# Nanobody mutations against a Rubellimicrobium substrate-binding protein

The target was an amino acid ABC transporter substrate-binding protein from Rubellimicrobium, or possibly one domain of it. Its binding site consisted of β-strands with neighbouring loops and a helix, and the binder was a 114-residue nanobody.

Target sequence: MAGQGALAGLLAGLLALPASCDLPRDPHRTRDQTLGETLVVLVVAPELTADEDRTLRRLAERLEAELVLGPGDLHSAIDALRHGEVQAIAGAIPKDTPYLDEVAATNSIGREEFVILLRPGENAMLLAANRAVGDAEEERRQ

Starting nanobody: QVQLQESGGGLVQAGGSLRLSCAASGSITSIDVVGWYRQAPGKQREFVAISKGKHSHYAGSVKGRFTISRDNAKNTVYLQMNSLEPEDTAVYYCNVTDERGDYWGQGTQVTVSA

Predicted structure:
Amino acid sequence: MAGQGALAGLLAGLLALPASCDLPRDPHRTRDQTLGETLVVLVVAPELTADEDRTLRRLAERLEAELVLGPGDLHSAIDALRHGEVQAIAGAIPKDTPYLDEVAATNSIGREEFVILLRPGENAMLLAANRAVGDAEEERRQ
Amino acid sequence: QVQLQESGGGLVQAGGSLRLSCAASGSITSIDVVGWYRQAPGKQREFVAISKGKHSHYAGSVKGRFTISRDNAKNTVYLQMNSLEPEDTAVYYCNVTDERGDYWGQGTQVTVSA
């Protein structure tokens, strides 16, 4: 009787679907999930500088988000940021902070060259934040 | 003057529940941002939960087990803690913000035994 080998060919065809992934994109979609919601920031100094406050308000405006500030301690705040439980850490953080291996940072803010820390690998949010740094710098000059 | 009074802490077995309360009194007019923080022996204080308006945010270690809420008519903030684990043992602090400032409670001890 005739061979029965045709079944192997059909199974191979079902496994041939191409990967549908595009180029690398933000793994957590932080900007998209923040749009129209809250921008939660842990503040690790007693107060924000005017430049930091202006920058965060401009970022919240760009995201159409409500700015929510709460106190924090830098070391424990890093874990919250990395897990997306908050969206940023601010408060007199120097641009050469040792945490740059664990989190992303904005461009320098003000003459003190402070930075705002962001969840790592979230390029759309980092771009929005760096645009807010520029907006705040332009506002200060006026 | 604003005063925060925390209550509801204590000793509980693992798997149990506690409800913490934080009553704000004095000259506070309305509660804006509320939060719960905790500090275990030998560790830095860490964020547990923050709430403003309809939004609540939790540390990953407590998400799904803890619920922050508030009663604005009573100027009282709550933390419902379910499925407690020994790692939840800490002093819990409430934090409340109004238009004039940022206020902290003195803390309440939560101890979760195995």
């Amino acid at each position: 009787m005739a061979g029965q080998g045709a079944l192997a060919g059909l199974l191979a065809g079902l496994l041939a679907l191409p990967a549908s992934c595009d180029l690398p994109r933000d793994p957590h979609r932080t900007r998209d999930q923040t749009l129209g919601e809250t921008l939660v920031v842990l503040v690790v100094a007693p107060e924000l500088t005017a430049d930091e406050d202006r920058t965060l308000r401009r970022l919240a405006e760009r995201l159409e988000a409500e700015l929510v500030l709460g106190p924090g301690d830098l070391h424990s705040a890093i874990d919250a940021l990395r897990h997306g439980e908050v969206q940023a850490i601010a408060g007199a953080i120097p641009k050469d902070t040792p945490y740059l291996d664990e989190v992303a940072a904005t461009n320098s803010i003000g003459r003190e060259e402070f930075v705002i820390l962001l969840r790592p690998g979230e390029n759309a949010m980092l771009l929005a934040a760096n645009r807010a740094v520029g907006d705040a710098e332009e506002e200060r000059r006026q | 003057q604003v005063q925060l009074q925390e209550s509801g802490g204590g000793l509980v077995q693992a798997g149990g529940s506690l409800r913490l309360s934080c009553a704000a009194s004095g000259s506070i007019t309305s509660i804006d941002v509320v939060g719960w923080y905790r500090q275990a022996p030998g560790k830095q204080r860490e964020f547990v939960a923050i709430s403003k308006g309809k939004h609540s945010h939790y540390a990953g270690s407590v998400k799904g087990r803890f619920t922050i809420s508030r009663d604005n008519a009573k100027n009282t903030v709550y933390l419902q803690m379910n499925s407690l684990e020994p790692e939840d043992t800490a002093v819990y602090y409430c934090n409340v913000t109004d238009e004039r400032g940022d206020y902290w409670g003195q803390g309440t001890q939560v101890t979760v035994s195995a």

Within the site, target Thr38, Val40, Leu42 and the stretch from Glu66 to Pro71 lay in strands, Ser76 and Ala80 in the helix, and Asp73, Glu85 and Val86 in loops. Numbering is sequential along each chain and follows no antibody scheme.

All structures and effects on binding came from computational prediction, and none was measured. Each variant was made from, and compared with, the best design at that point, called the template. Mutations always refer to the nanobody.

## 1. H57N

His57 in CDR2 hydrogen-bonded to target Thr38 and packed against Val40. With H57N, predicted affinity increased, and this variant became the template. Asn57 kept the Val40 contact but now hydrogen-bonded to the backbone of target Glu85 instead of Thr38. The compact amide probably suited this backbone partner better than the ring had.

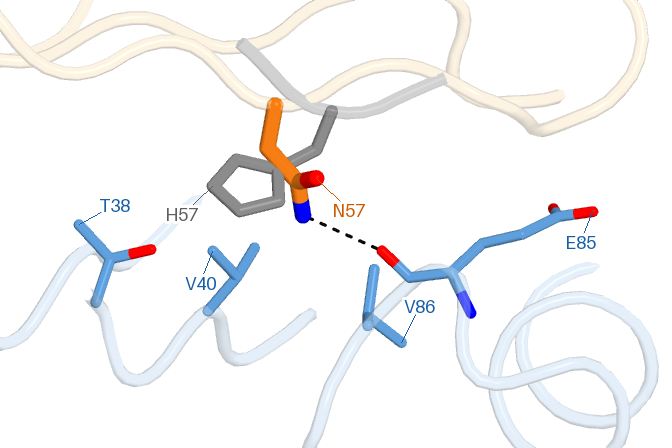
H57N beside target Thr38, Val40, Glu85 and Val86, with the old side chain gray, the new one orange and target residues blue. These views use one predicted model apiece and draw its polar contacts as dashes; the text counts only contacts that most of the models share.

## 2. K52N

Lys52 in CDR2 lay against target Glu66 and Val68, forming a salt bridge with Glu66 and a hydrogen bond to the Leu67 backbone. Computed binding went down sharply with K52N. The nanobody could no longer be placed reliably. Asparagine is shorter and uncharged, and presumably could neither cover Val68 nor reach the polar partners.

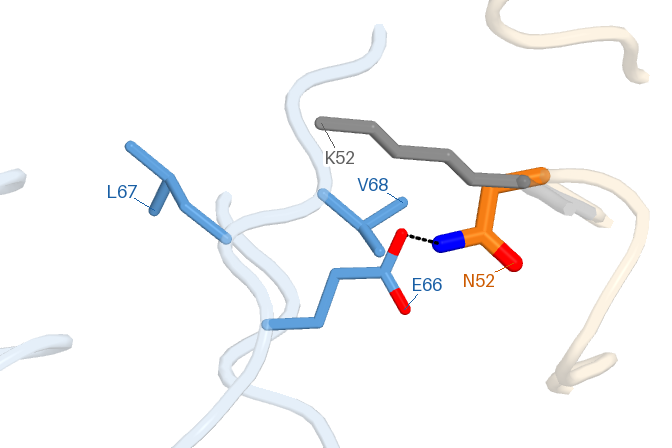
K52N with target Glu66, Leu67 and Val68.

## 3. K52R, N57L and Y58L

Three CDR2 residues changed together: Lys52, which touched target Glu66, Leu67 and Val68; Asn57, which touched Val40 and Glu85; and Tyr58, which grazed Glu85. The predicted effect was strongly negative, and no dependable binding mode emerged. Arginine retained the charge in a bulkier form, while leucine could not make the side-chain hydrogen bond of Asn57, but the contributions could not be separated.

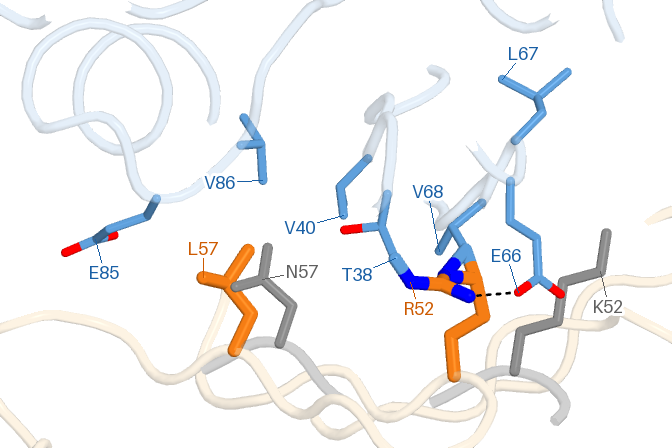
K52R and N57L with target Thr38, Val40, Glu66, Leu67, Val68, Glu85 and Val86.

## 4. I50Q

Ile50 in CDR2 made only faint contact with target Val40, Leu42, Val68 and Gly70. I50Q was predicted to diminish binding greatly. The position of the nanobody became uncertain. A polar amide facing this hydrophobic patch would probably have shed water without gaining hydrogen bonds in return.

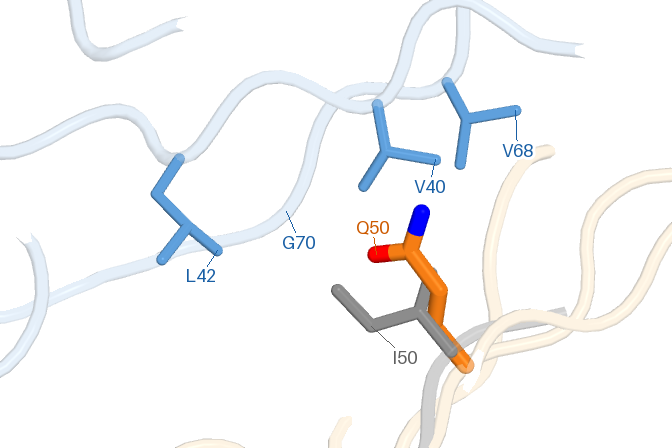
I50Q laid onto the template's pose, with target Val40, Leu42, Val68 and Gly70.

## 5. N57Y

N57Y replaced the asparagine that rested on target Val40 and bonded to the Glu85 backbone. Predicted affinity decreased steeply, and the model found no convincing complex. Tyrosine is larger than either histidine or asparagine, and may have been too big for the space between the strand and the loop.

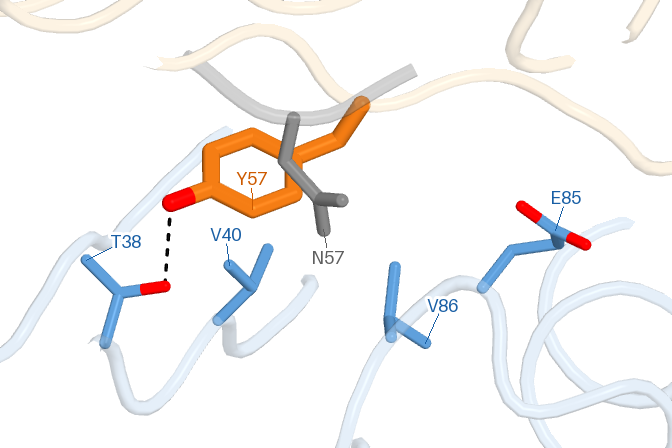
N57Y with target Thr38, Val40, Glu85 and Val86.

## 6. I50F

I50F put an aromatic ring where isoleucine had brushed target Val40, Leu42, Val68 and Gly70. The modelled interface deteriorated severely, leaving no trustworthy arrangement of the two proteins. Taken with I50Q, this suggested that the patch needed both nonpolar chemistry and a modest, aliphatic shape.

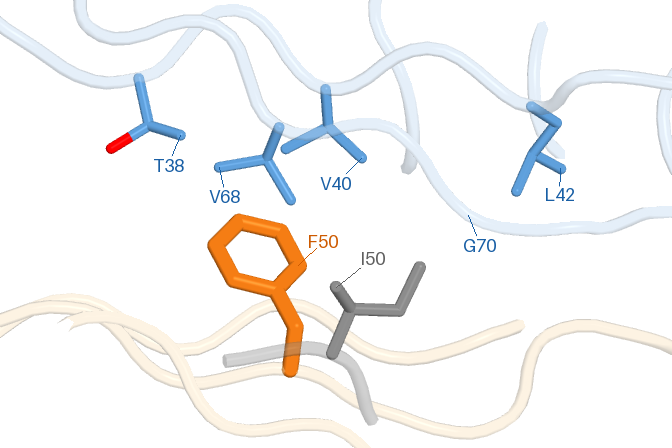
I50F with target Thr38, Val40, Leu42, Val68 and Gly70.

## 7. N95A

Asn95, at the base of CDR3, packed against target Pro71. N95A was predicted to boost binding substantially and was carried forward.

Ala95 still touched Pro71. Nanobody Val33 and Ile50 both settled onto target Gly70, and Ile50 also onto Val40. In exchange, Tyr37 stopped packing on target Pro71, Lys52 stopped packing on Glu66, and the Arg45 backbone lost its hydrogen bond to Ser76. A methyl group probably suited the nonpolar proline ring better than an amide and let the nanobody sit closer to the strands.

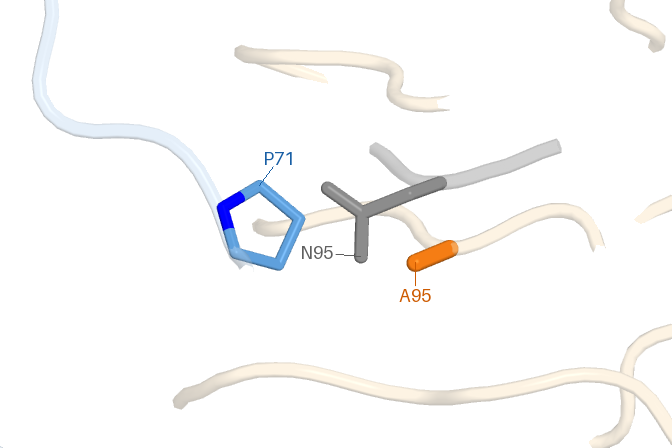
N95A with target Pro71.

## 8. G53R

Gly53 in CDR2 had no persistent contact with the target. After G53R, computed binding went down by a wide margin. Arg53 nevertheless formed a salt bridge with target Glu66, and nanobody Arg45 gained one with Asp73, so the contacts did not explain the result. The loop may have depended on the backbone freedom of glycine.

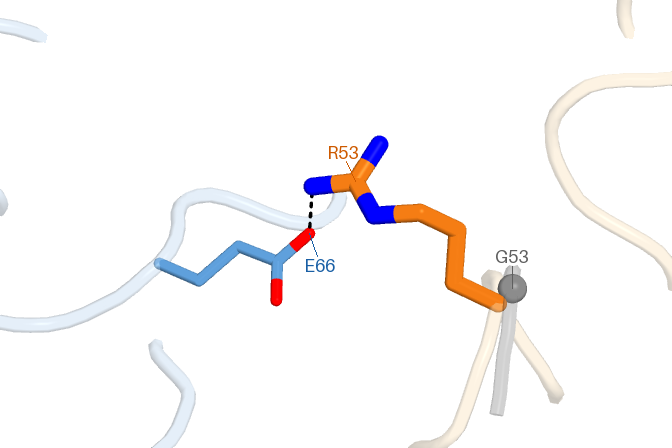
G53R with target Glu66.

## 9. H55I, S56K and D98N

His55 in CDR2 hydrogen-bonded to target Thr38 and packed against Thr38 and Val40, whereas Ser56 in CDR2 and Asp98 in CDR3 had no lasting contacts. The modelled interface improved, and all three mutations entered the template.

Ile55 lay across target Thr38, Glu66 and Val68, while Lys56 and Asn98 stayed clear of the target. Nanobody Arg45 gained a salt bridge with Asp73, and Thr97 eased away from Pro71. Nonpolar packing across the strands may have helped, as may a more positive charge facing an acidic site, but no mutation was tested alone.

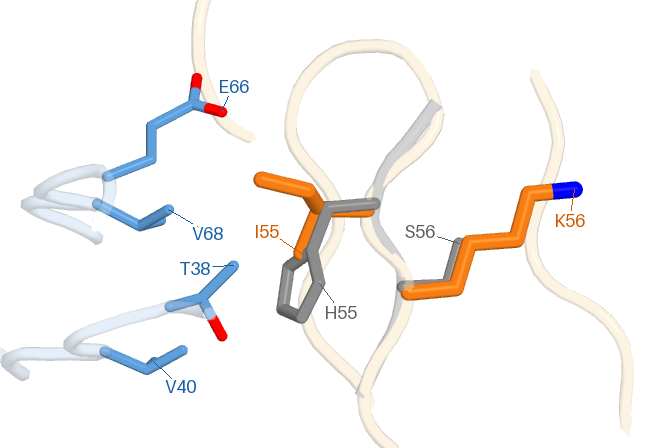
H55I and S56K with target Thr38, Val40, Glu66 and Val68.

## 10. T97I

Thr97 in CDR3 only skimmed target Gly70 and Pro71. The predicted effect of T97I was large and negative.

Ile97 packed against Pro71, as did nanobody Tyr37, and Lys52 bonded to target Glu66 and the Leu67 backbone. However, nanobody Val33 lost Gly70 and Pro71, and Tyr37 lost Ser76. The larger side chain seemed to have made its contact by displacing its neighbours.

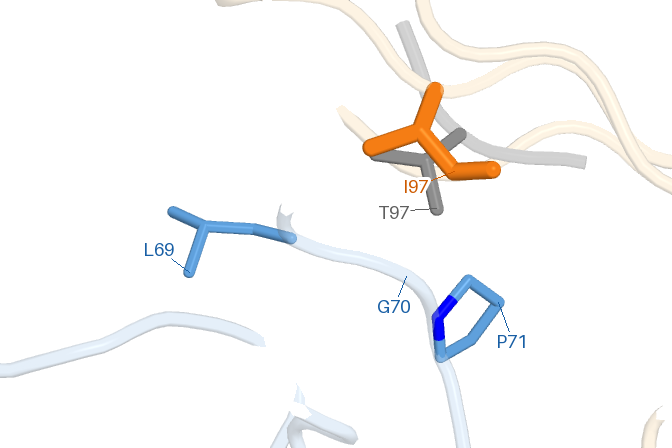
T97I with target Leu69, Gly70 and Pro71.

## 11. I50F, I55L and D102M

In the template, Ile50 packed against target Val40 and Gly70, Ile55 against Thr38, Glu66 and Val68, and Asp102 in CDR3 against Pro71. Replacing all three greatly decreased predicted affinity, and no credible docking remained. I50F had behaved the same way alone on an earlier template and could have been sufficient, so little was learned about the other two mutations.

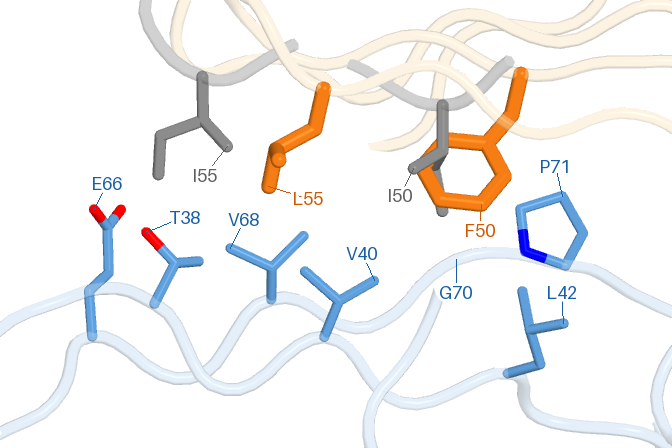
I50F and I55L with target Thr38, Val40, Leu42, Glu66, Val68, Gly70 and Pro71.

## 12. G35S

Gly35 in CDR1 was just within reach of target Pro71. G35S was predicted to diminish binding. Ser35 came no nearer to real packing, nanobody Val33 lost Pro71, and Ile50 shifted from target Gly70 to Val68. Even a small polar side chain apparently disturbed the fit around the proline.

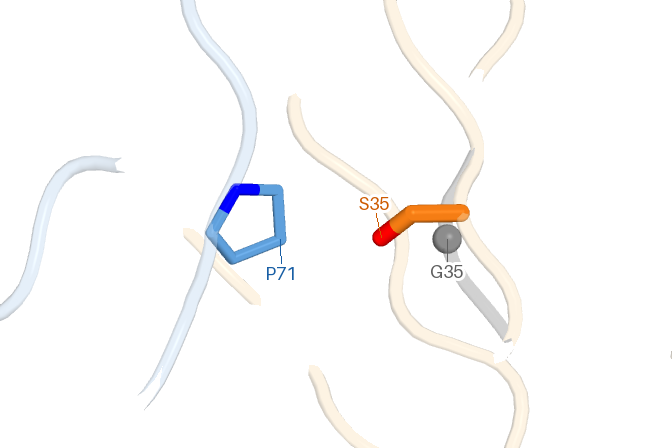
G35S with target Pro71.

## 13. V33T, A95N and T97A

Val33 in CDR1 packed against target Gly70 and Pro71, Ala95 packed against Pro71, and Thr97 lightly touched both. With the three mutations, computed binding went down.

Thr33 merely grazed target Leu69, Asn95 stayed on Pro71, and Ala97 made no regular contact. Nanobody Ile50 lost Val40 and Gly70, while Tyr37, Arg45 and Lys52 recovered contacts seen in the starting design. Added polarity near Gly70 and Pro71 was a plausible cause, although this variant isolated none of the mutations.

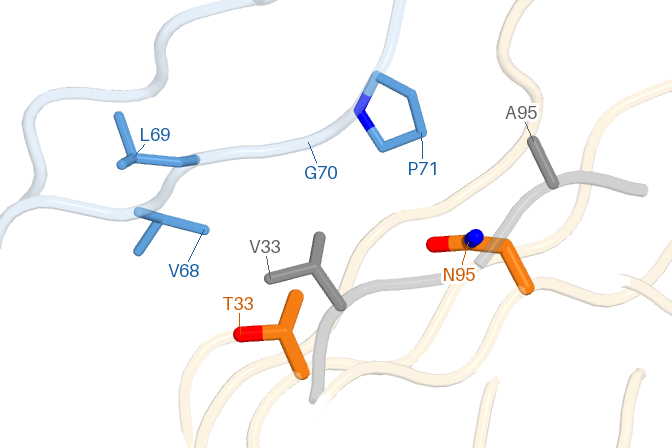
V33T and A95N with target Val68, Leu69, Gly70 and Pro71.

## 14. I55V, T97V and D102Y

Ile55 spanned target Thr38, Glu66 and Val68, Thr97 sat at the edge of Gly70 and Pro71, and Asp102 rested on Pro71. The modelled interface deteriorated markedly when they were changed together.

Val55 reached only Thr38, and Val97 brushed Leu69, Gly70 and Pro71. Tyr102 packed broadly against target Val43, Pro46, Gly70 and Pro71, yet nanobody Val33 lost Gly70 and Pro71, and Tyr37 moved from Ser76 to Pro71. Crowding at the proline, reduced reach at position 55, or both could have been responsible.

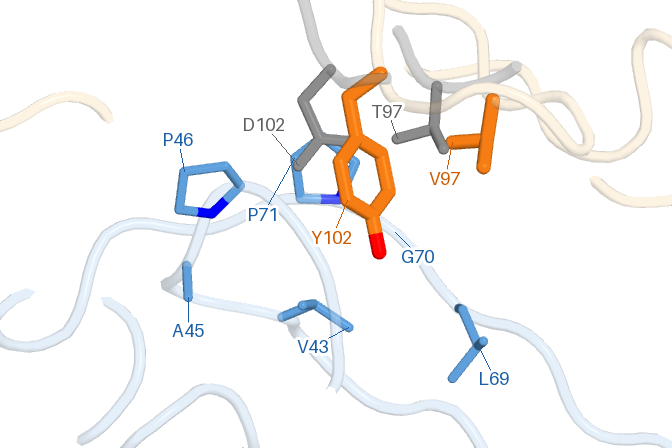
D102Y and T97V with target Val43, Ala45, Pro46, Leu69, Gly70 and Pro71.

## 15. A95N

A95N alone restored the original asparagine where alanine had packed against target Pro71. Predicted affinity decreased.

Asn95 also touched Pro71, but nanobody Val33 lost Gly70 and Pro71, and Tyr37 moved from Ser76 to Pro71. The hydrogen bond from the Arg45 backbone to target Ser76 and the salt bridge from Lys52 to Glu66 returned without compensating. This supported the inference that alanine helped by letting its neighbours pack more closely.

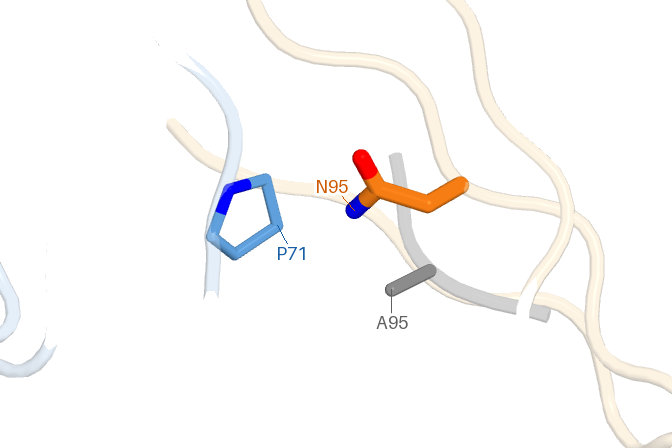
A95N with target Pro71.

## The best design

Variant 9 was the best overall, carrying H55I, S56K, H57N, N95A and D98N. Its predicted binding was far stronger than that of the starting nanobody, and its interface was modelled with confidence.

Final nanobody: QVQLQESGGGLVQAGGSLRLSCAASGSITSIDVVGWYRQAPGKQREFVAISKGKIKNYAGSVKGRFTISRDNAKNTVYLQMNSLEPEDTAVYYCAVTNERGDYWGQGTQVTVSA

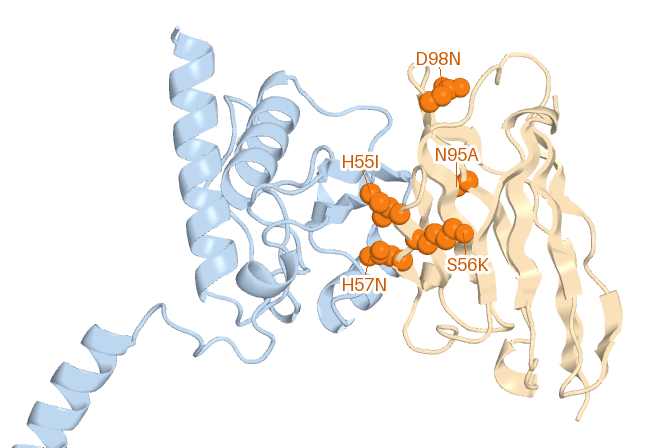
The final complex, with the target pale blue, the nanobody pale orange and side chains that differ from the start as orange spheres.

## What the predictions favored

The predictions favored a close, largely nonpolar fit around target Gly70 and Pro71, made by nanobody Val33, Ala95, Asp102 and Trp104, with Tyr37 hydrogen-bonding to the Pro71 backbone. Small residues did best here: alanine at 95, glycine at 35 and nothing larger than threonine at 97.

Along the target's strands, the preferred residues were a medium-sized aliphatic isoleucine at 50 and a long lysine at 52, which in the end packed on Val68 without a steady salt bridge. Isoleucine at 55 fitted well but was never tested alone. At the target's Glu85 loop, a compact hydrogen-bonding asparagine was favored at 57. Unmutated framework residues completed the interface, with Phe47 on target Ala80, Glu85 and Val86, Gly60 bonded to Glu85, and Arg45 paired with Asp73.

The predictions disfavored glutamine or phenylalanine at 50, asparagine at 52, arginine at 53, tyrosine at 57 and added bulk near target Pro71. Extra salt bridges or broader contacts were no guarantee of better computed binding, and every variant that pulled nanobody Val33 away from target Gly70 or Pro71 fell behind its template.